# Designing a minibinder against a Bacteroidales four helix bundle protein

Target sequence: MSTITNFEDLDIWKEARELCKDVRDLIYKNDQFSKDFALRDQLNRSVGSVMDNIAEGFGRGGNKEFMNFLSYSMGSCFEAKSQIYRAFDFQYITPTEKDSMIKKIEILSFKIVAFMKYLRSSNIRGPKYKTHNPDK

Starting binder sequence: NKEKNIIIVMFLIKLIDKIVDLIEELQEEIESNGSDSSSANNEIRIIIERLSEILDIAFKELLKVIAELEEED

All structures and binding outcomes here are computational predictions, and none has been measured.

## Design 1: Q27V

The starting binder is the initial template. Its Q27, in helix 1, hydrogen-bonds to the backbone of target I124. With Q27V, predicted binding deteriorates sharply. Valine only grazes I124, and binder D17 loses a backbone hydrogen bond to target R120. The short, nonpolar side chain cannot make glutamine's hydrogen bond, which probably explains the loss.

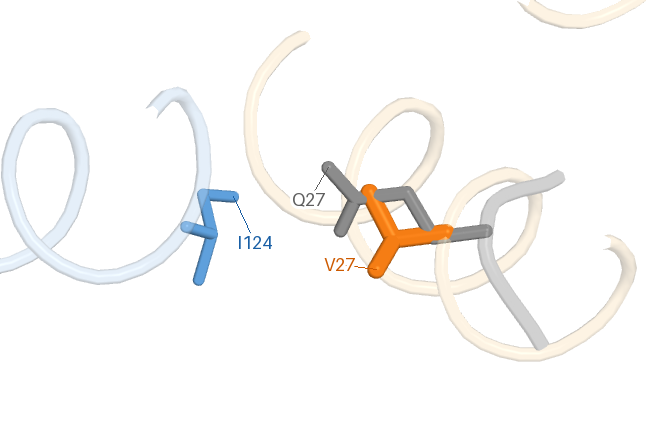
Q27V beside target I124, with the old side chain gray, the new one orange and target residues blue. Throughout, dashed lines are the polar contacts of just the one model drawn; a bond that most other predictions lack is treated as absent in the text.

## Design 2: E70Y and E72K

Binder E70, in helix 2, forms a salt bridge with target K111, rests against I107 and lies near the like-charged E15. Both it and binder loop residue E72 make backbone hydrogen bonds with target K103. If E70Y and E72K are introduced, the predicted verdict is severe impairment. No reliable pose emerges. Removing acids and adding a lysine near target lysines plausibly hurts, but neither replacement can be singled out.

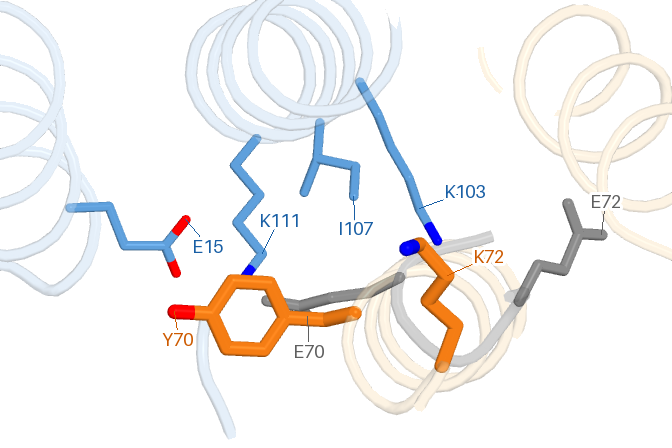
E70Y and E72K with target E15, K103, I107 and K111.

## Design 3: E70I

Here binder E70, the partner of target K111, is replaced alone. The E70I complex is predicted to hold together far less tightly than the template's, and its pose is uncertain. Isoleucine could suit target I107 but cannot pair with K111, so the salt bridge seems to outweigh any repulsion from E15.

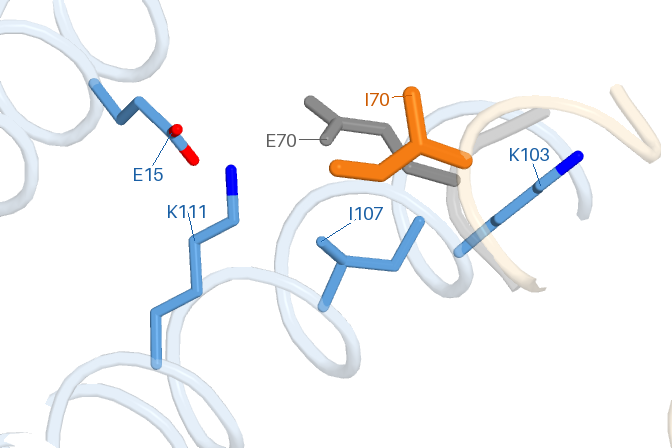
E70I with target E15, K103, I107 and K111.

## Design 4: I13M

Binder I13, in helix 1, packs against target V113. Swap in I13M and the result is a stronger predicted binder. Methionine reaches target F110 and K117 as well as V113, probably because its long, flexible chain spreads across more nonpolar surface. Elsewhere, binder S52 gains a hydrogen bond to target R125, while binder I6 leaves F110 and D17 loses its backbone bond to R120. This design becomes the template.

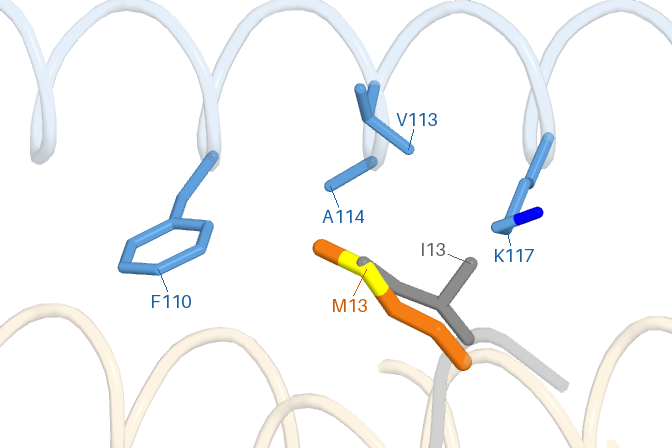
I13M with target F110, V113, A114 and K117.

## Design 5: I23L

In the template, helix 1 residue I23 only brushes target I124. The predicted interaction is essentially unaffected by I23L. Leucine packs against target I124 and R125, and binder S52 adds contacts with R125 and Y129. However, binder V20 and F59 lose packing on target I124 and S121, respectively. Gains and losses appear to cancel, and the template keeps I23.

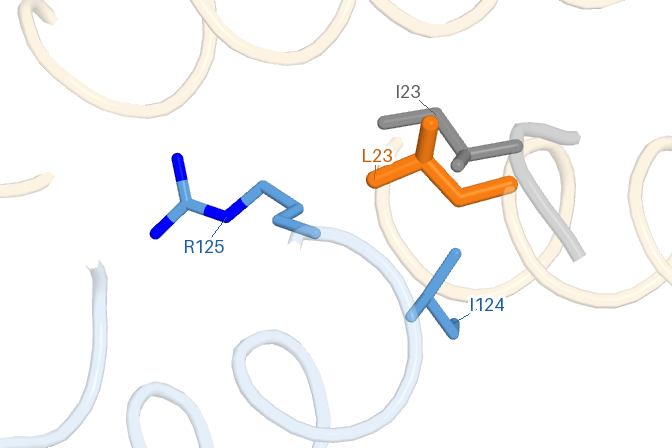
I23L with target I124 and R125.

## Design 6: S52E

Binder S52, in helix 2, hydrogen-bonds to target R125, including through the backbone. The S52E variant is expected to bind about as tightly as the template. Glutamate keeps the backbone bond and adds packing and a salt bridge with R125. Binder D56 already pairs with that arginine, so another acid may add little. S52 stays.

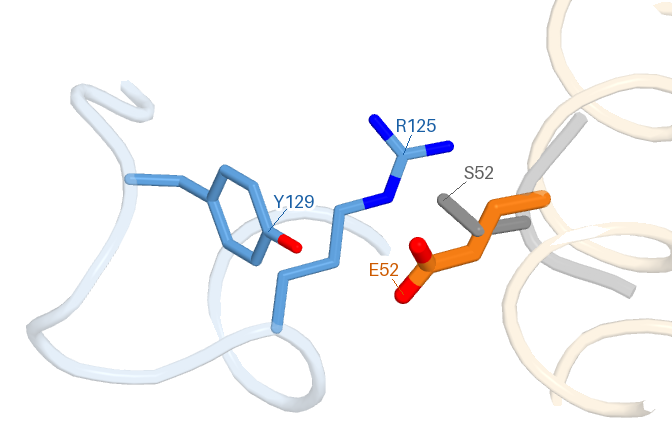
S52E with target R125 and Y129.

## Design 7: I23W and E72Y

Binder I23 lightly touches target I124, and binder E72 makes a backbone hydrogen bond with target K103. With I23W and E72Y, predicted binding falls far below the template's. Yet tryptophan packs against I124 and R125, and tyrosine retains the backbone bond. The contacts do not explain the drop, and either replacement could be responsible.

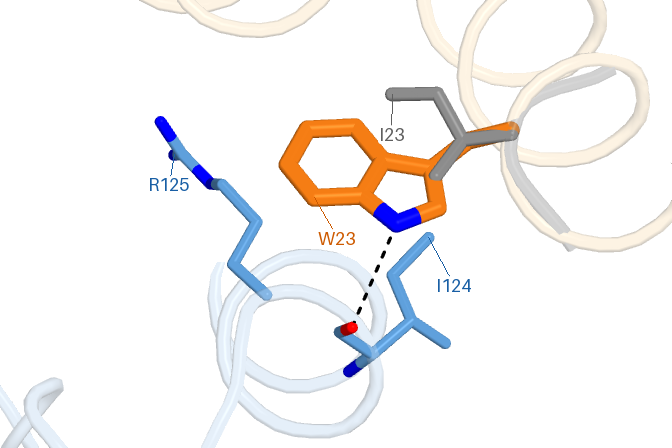
I23W with target I124 and R125.

## Design 8: Q27L and E70Y

Binder Q27 touches target I124 and hydrogen-bonds to its backbone, while binder E70 pairs with target K111. If Q27L and E70Y are introduced, the forecast is a large impairment. The complex has no dependable pose. Their separate effects are unknown, but the result agrees with designs 1 and 3, where removing either polar side chain is costly.

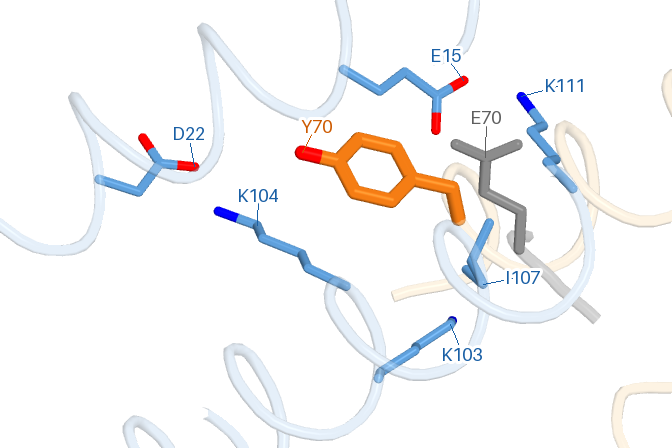
E70Y with target E15, D22, K103, K104, I107 and K111.

## Design 9: E24K

Binder E24, in helix 1, forms a salt bridge with target R120 and packs against I124. The E24K complex is predicted to be about as tight as the template's. Lysine gives up the bridge but keeps the packing, and binder I23 gains contact with target R125. The charge reversal may be tolerated because binder D17 and D21 still pair with R120. The template retains E24.

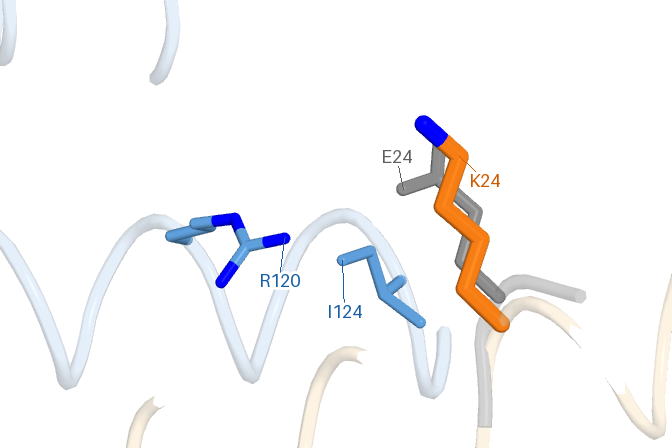
E24K with target R120 and I124.

## Design 10: D21E

Binder D21, a turn earlier in helix 1, also forms a salt bridge with target R120. Swap in D21E and the binder ends up weaker in the prediction. Glutamate finds no stable target contact, and binder D17 stops packing against target K117. Since the charge is unchanged, the extra methylene probably puts the carboxylate out of position.

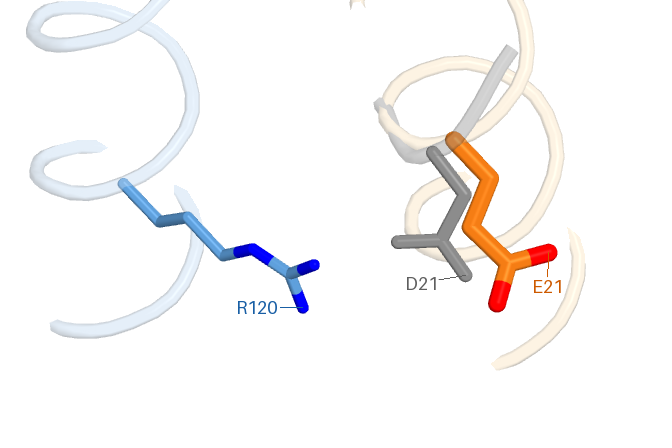
D21E with target R120.

## Design 11: I16K and L55V

Binder I16, in helix 1, lies against target K117, and binder L55, in helix 2, against target R125. The predicted interaction suffers greatly with I16K and L55V, and no trustworthy pose is found. Lysine might repel K117 and valine might fall short of R125, but this design cannot separate those possibilities.

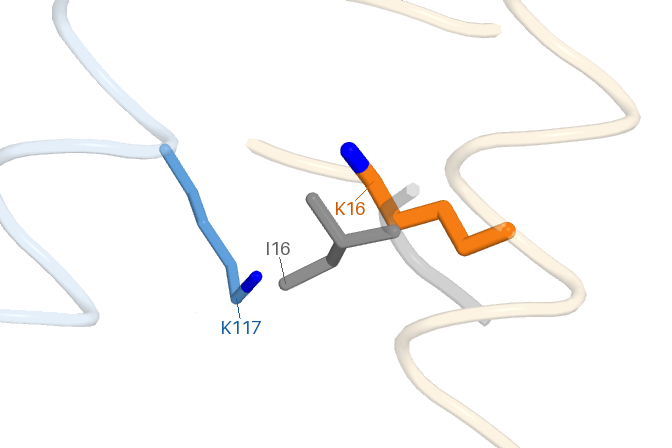
I16K with target K117, the variant overlaid on the earlier design's pose.

## Design 12: I66S

Binder I66, in helix 2, packs against target F110 and K111. The I66S variant is expected to bind far less tightly than the template. Its placement on the target is uncertain. Small, polar serine probably cannot cover the aromatic ring and the lysine's hydrocarbon stem as isoleucine does.

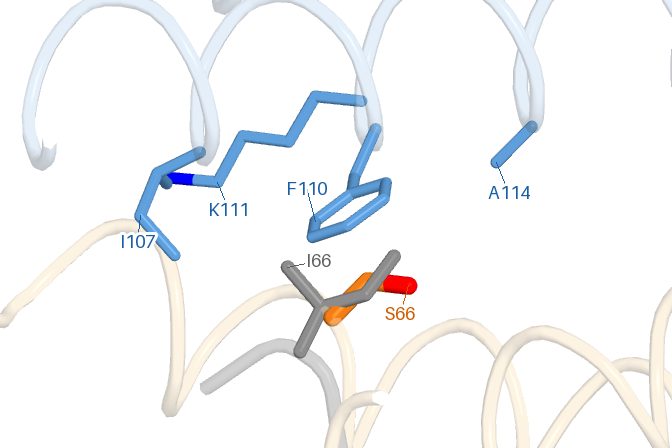
I66S with target I107, F110, K111 and A114, the variant overlaid on the earlier design's pose.

## Design 13: L55F and L69F

In binder helix 2, L55 contacts target R125 and L69 contacts target F110. With L55F and L69F, computed binding deteriorates markedly. Binder F69 keeps F110 and adds target K103 and I107, while binder F55 trades R125 for target S121. Binder F59 gains target A114, but S52 loses its hydrogen bonds to R125 and D17 its packing on K117. Disturbance around R125 is a plausible cause, though neither replacement is isolated.

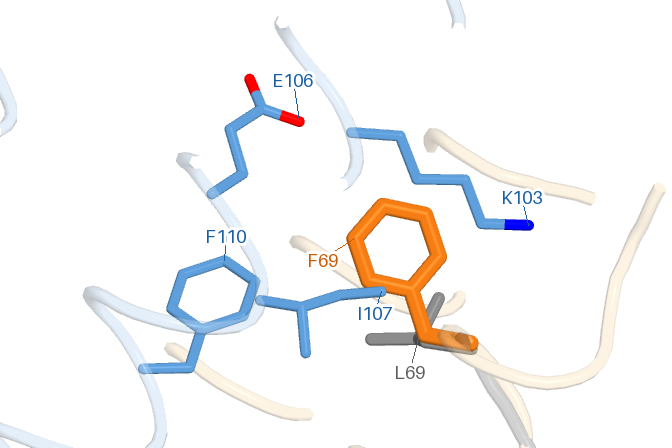
L69F with target K103, E106, I107 and F110.

## Design 14: L55Y

Binder L55, which rests on target R125, is now replaced alone. If L55Y is introduced, the predicted verdict is impairment. Tyrosine keeps R125, touches target S121 and hydrogen-bonds to the backbone of target K117. Binder F59 shifts from K117 to target A114, D17 stops packing on K117, and S52 loses its backbone bond to R125. As may happen with phenylalanine, the ring seems to make its own contacts at its neighbors' expense.

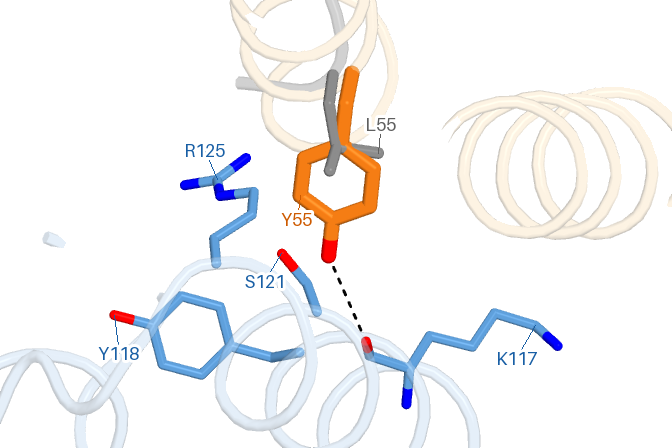
L55Y with target K117, Y118, S121 and R125.

## Design 15: S52T and D56F

Binder S52 hydrogen-bonds to target R125, and D56, also in helix 2, forms a salt bridge with it. The complex carrying S52T and D56F is predicted to be much looser than the template's. No convincing pose results. Losing the acid opposite R125 is a likely cause, but threonine's branching could also contribute.

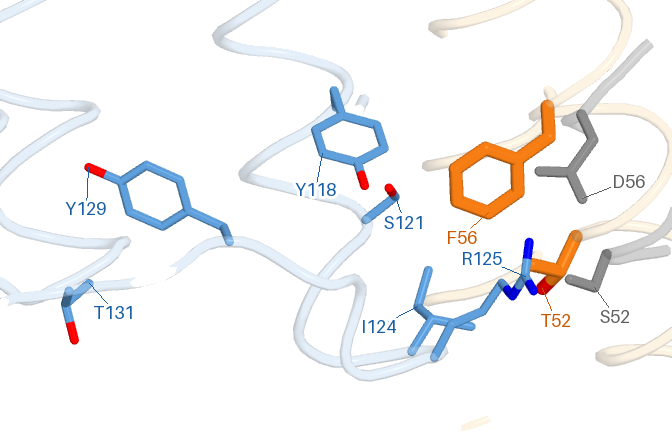
S52T and D56F with target Y118, S121, I124, R125, Y129 and T131.

## Design 16: V20L and E71N

Binder V20, in helix 1, packs against target R120, S121 and I124, while binder E71, in helix 2, scarcely reaches target K103. Swap in V20L and E71N and a stronger binder is predicted. Leucine keeps valine's partners, and asparagine has no lasting target contact. Binder D17 loses packing on target K117, and S52 loses a hydrogen bond to target R125. The larger leucine may fill its site better, but the contacts do not establish which replacement helps. Both enter the template.

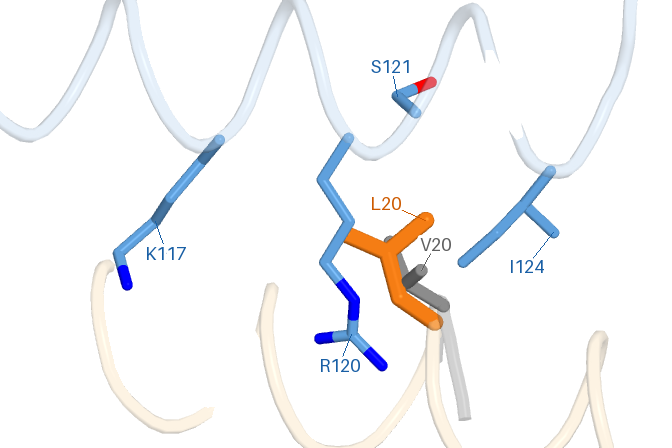
V20L with target K117, R120, S121 and I124.

## Design 17: M13E

Binder M13 spans target F110, V113 and K117. With M13E, the predicted interaction suffers relative to the new template. Glutamate still touches V113 and K117 but loses F110 and forms no salt bridge. The site appears to reward nonpolar reach more than a charge opposite K117's, and M13 stays.

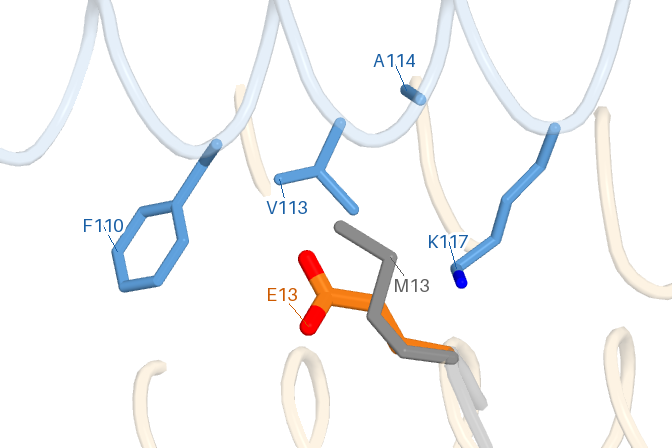
M13E with target F110, V113, A114 and K117.

## The final design

Design 16 is the best overall, carrying I13M, V20L and E71N. It has a confidently modelled interface and is predicted to bind far better than the starting binder.

Final sequence: NKEKNIIIVMFLMKLIDKILDLIEELQEEIESNGSDSSSANNEIRIIIERLSEILDIAFKELLKVIAELENED

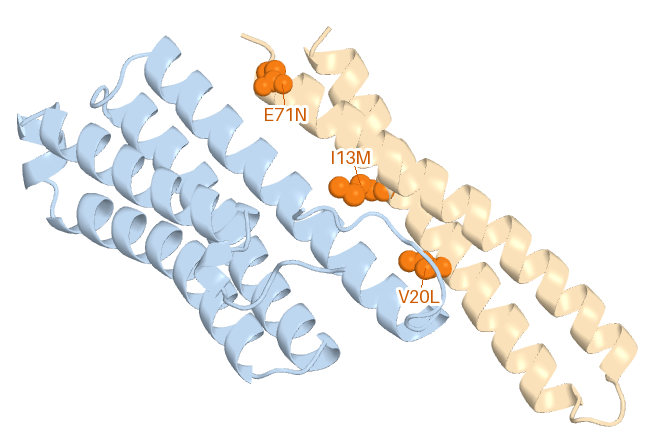
The whole final complex, with the target pale blue, the binder pale orange and side chains that differ from the start as orange spheres.

## What this target wants from a binder

The predictions favor nonpolar side chains along the target helix running from F110 to I124. Methionine at binder position 13 surpasses both isoleucine and glutamate, and isoleucine at 66 is far preferable to serine. Leucine suits position 20, although it is tested only alongside E71N. Binder V9, I16, F59, L62 and L69 complete this surface, but their individual contributions are untested.

Around that surface, the favored binder offers acids to the target's basic residues: E70 to K111, a short D21 to R120, D17 to K117 and R120, and D56 to R125. Single replacements support the first two, while the others rest mainly on modelled contacts. Binder Q27 supplies a hydrogen bond to the backbone of target I124. There is some latitude at binder positions 23, 24 and 52, which accept leucine, lysine and glutamate, respectively, without predicted gain.

The predictions argue against nonpolar replacements for binder Q27 or E70, a longer acid at 21, a small polar residue at 66, and an aromatic ring in place of L55. Added contacts are no guarantee of better predicted binding, especially when neighboring residues lose theirs.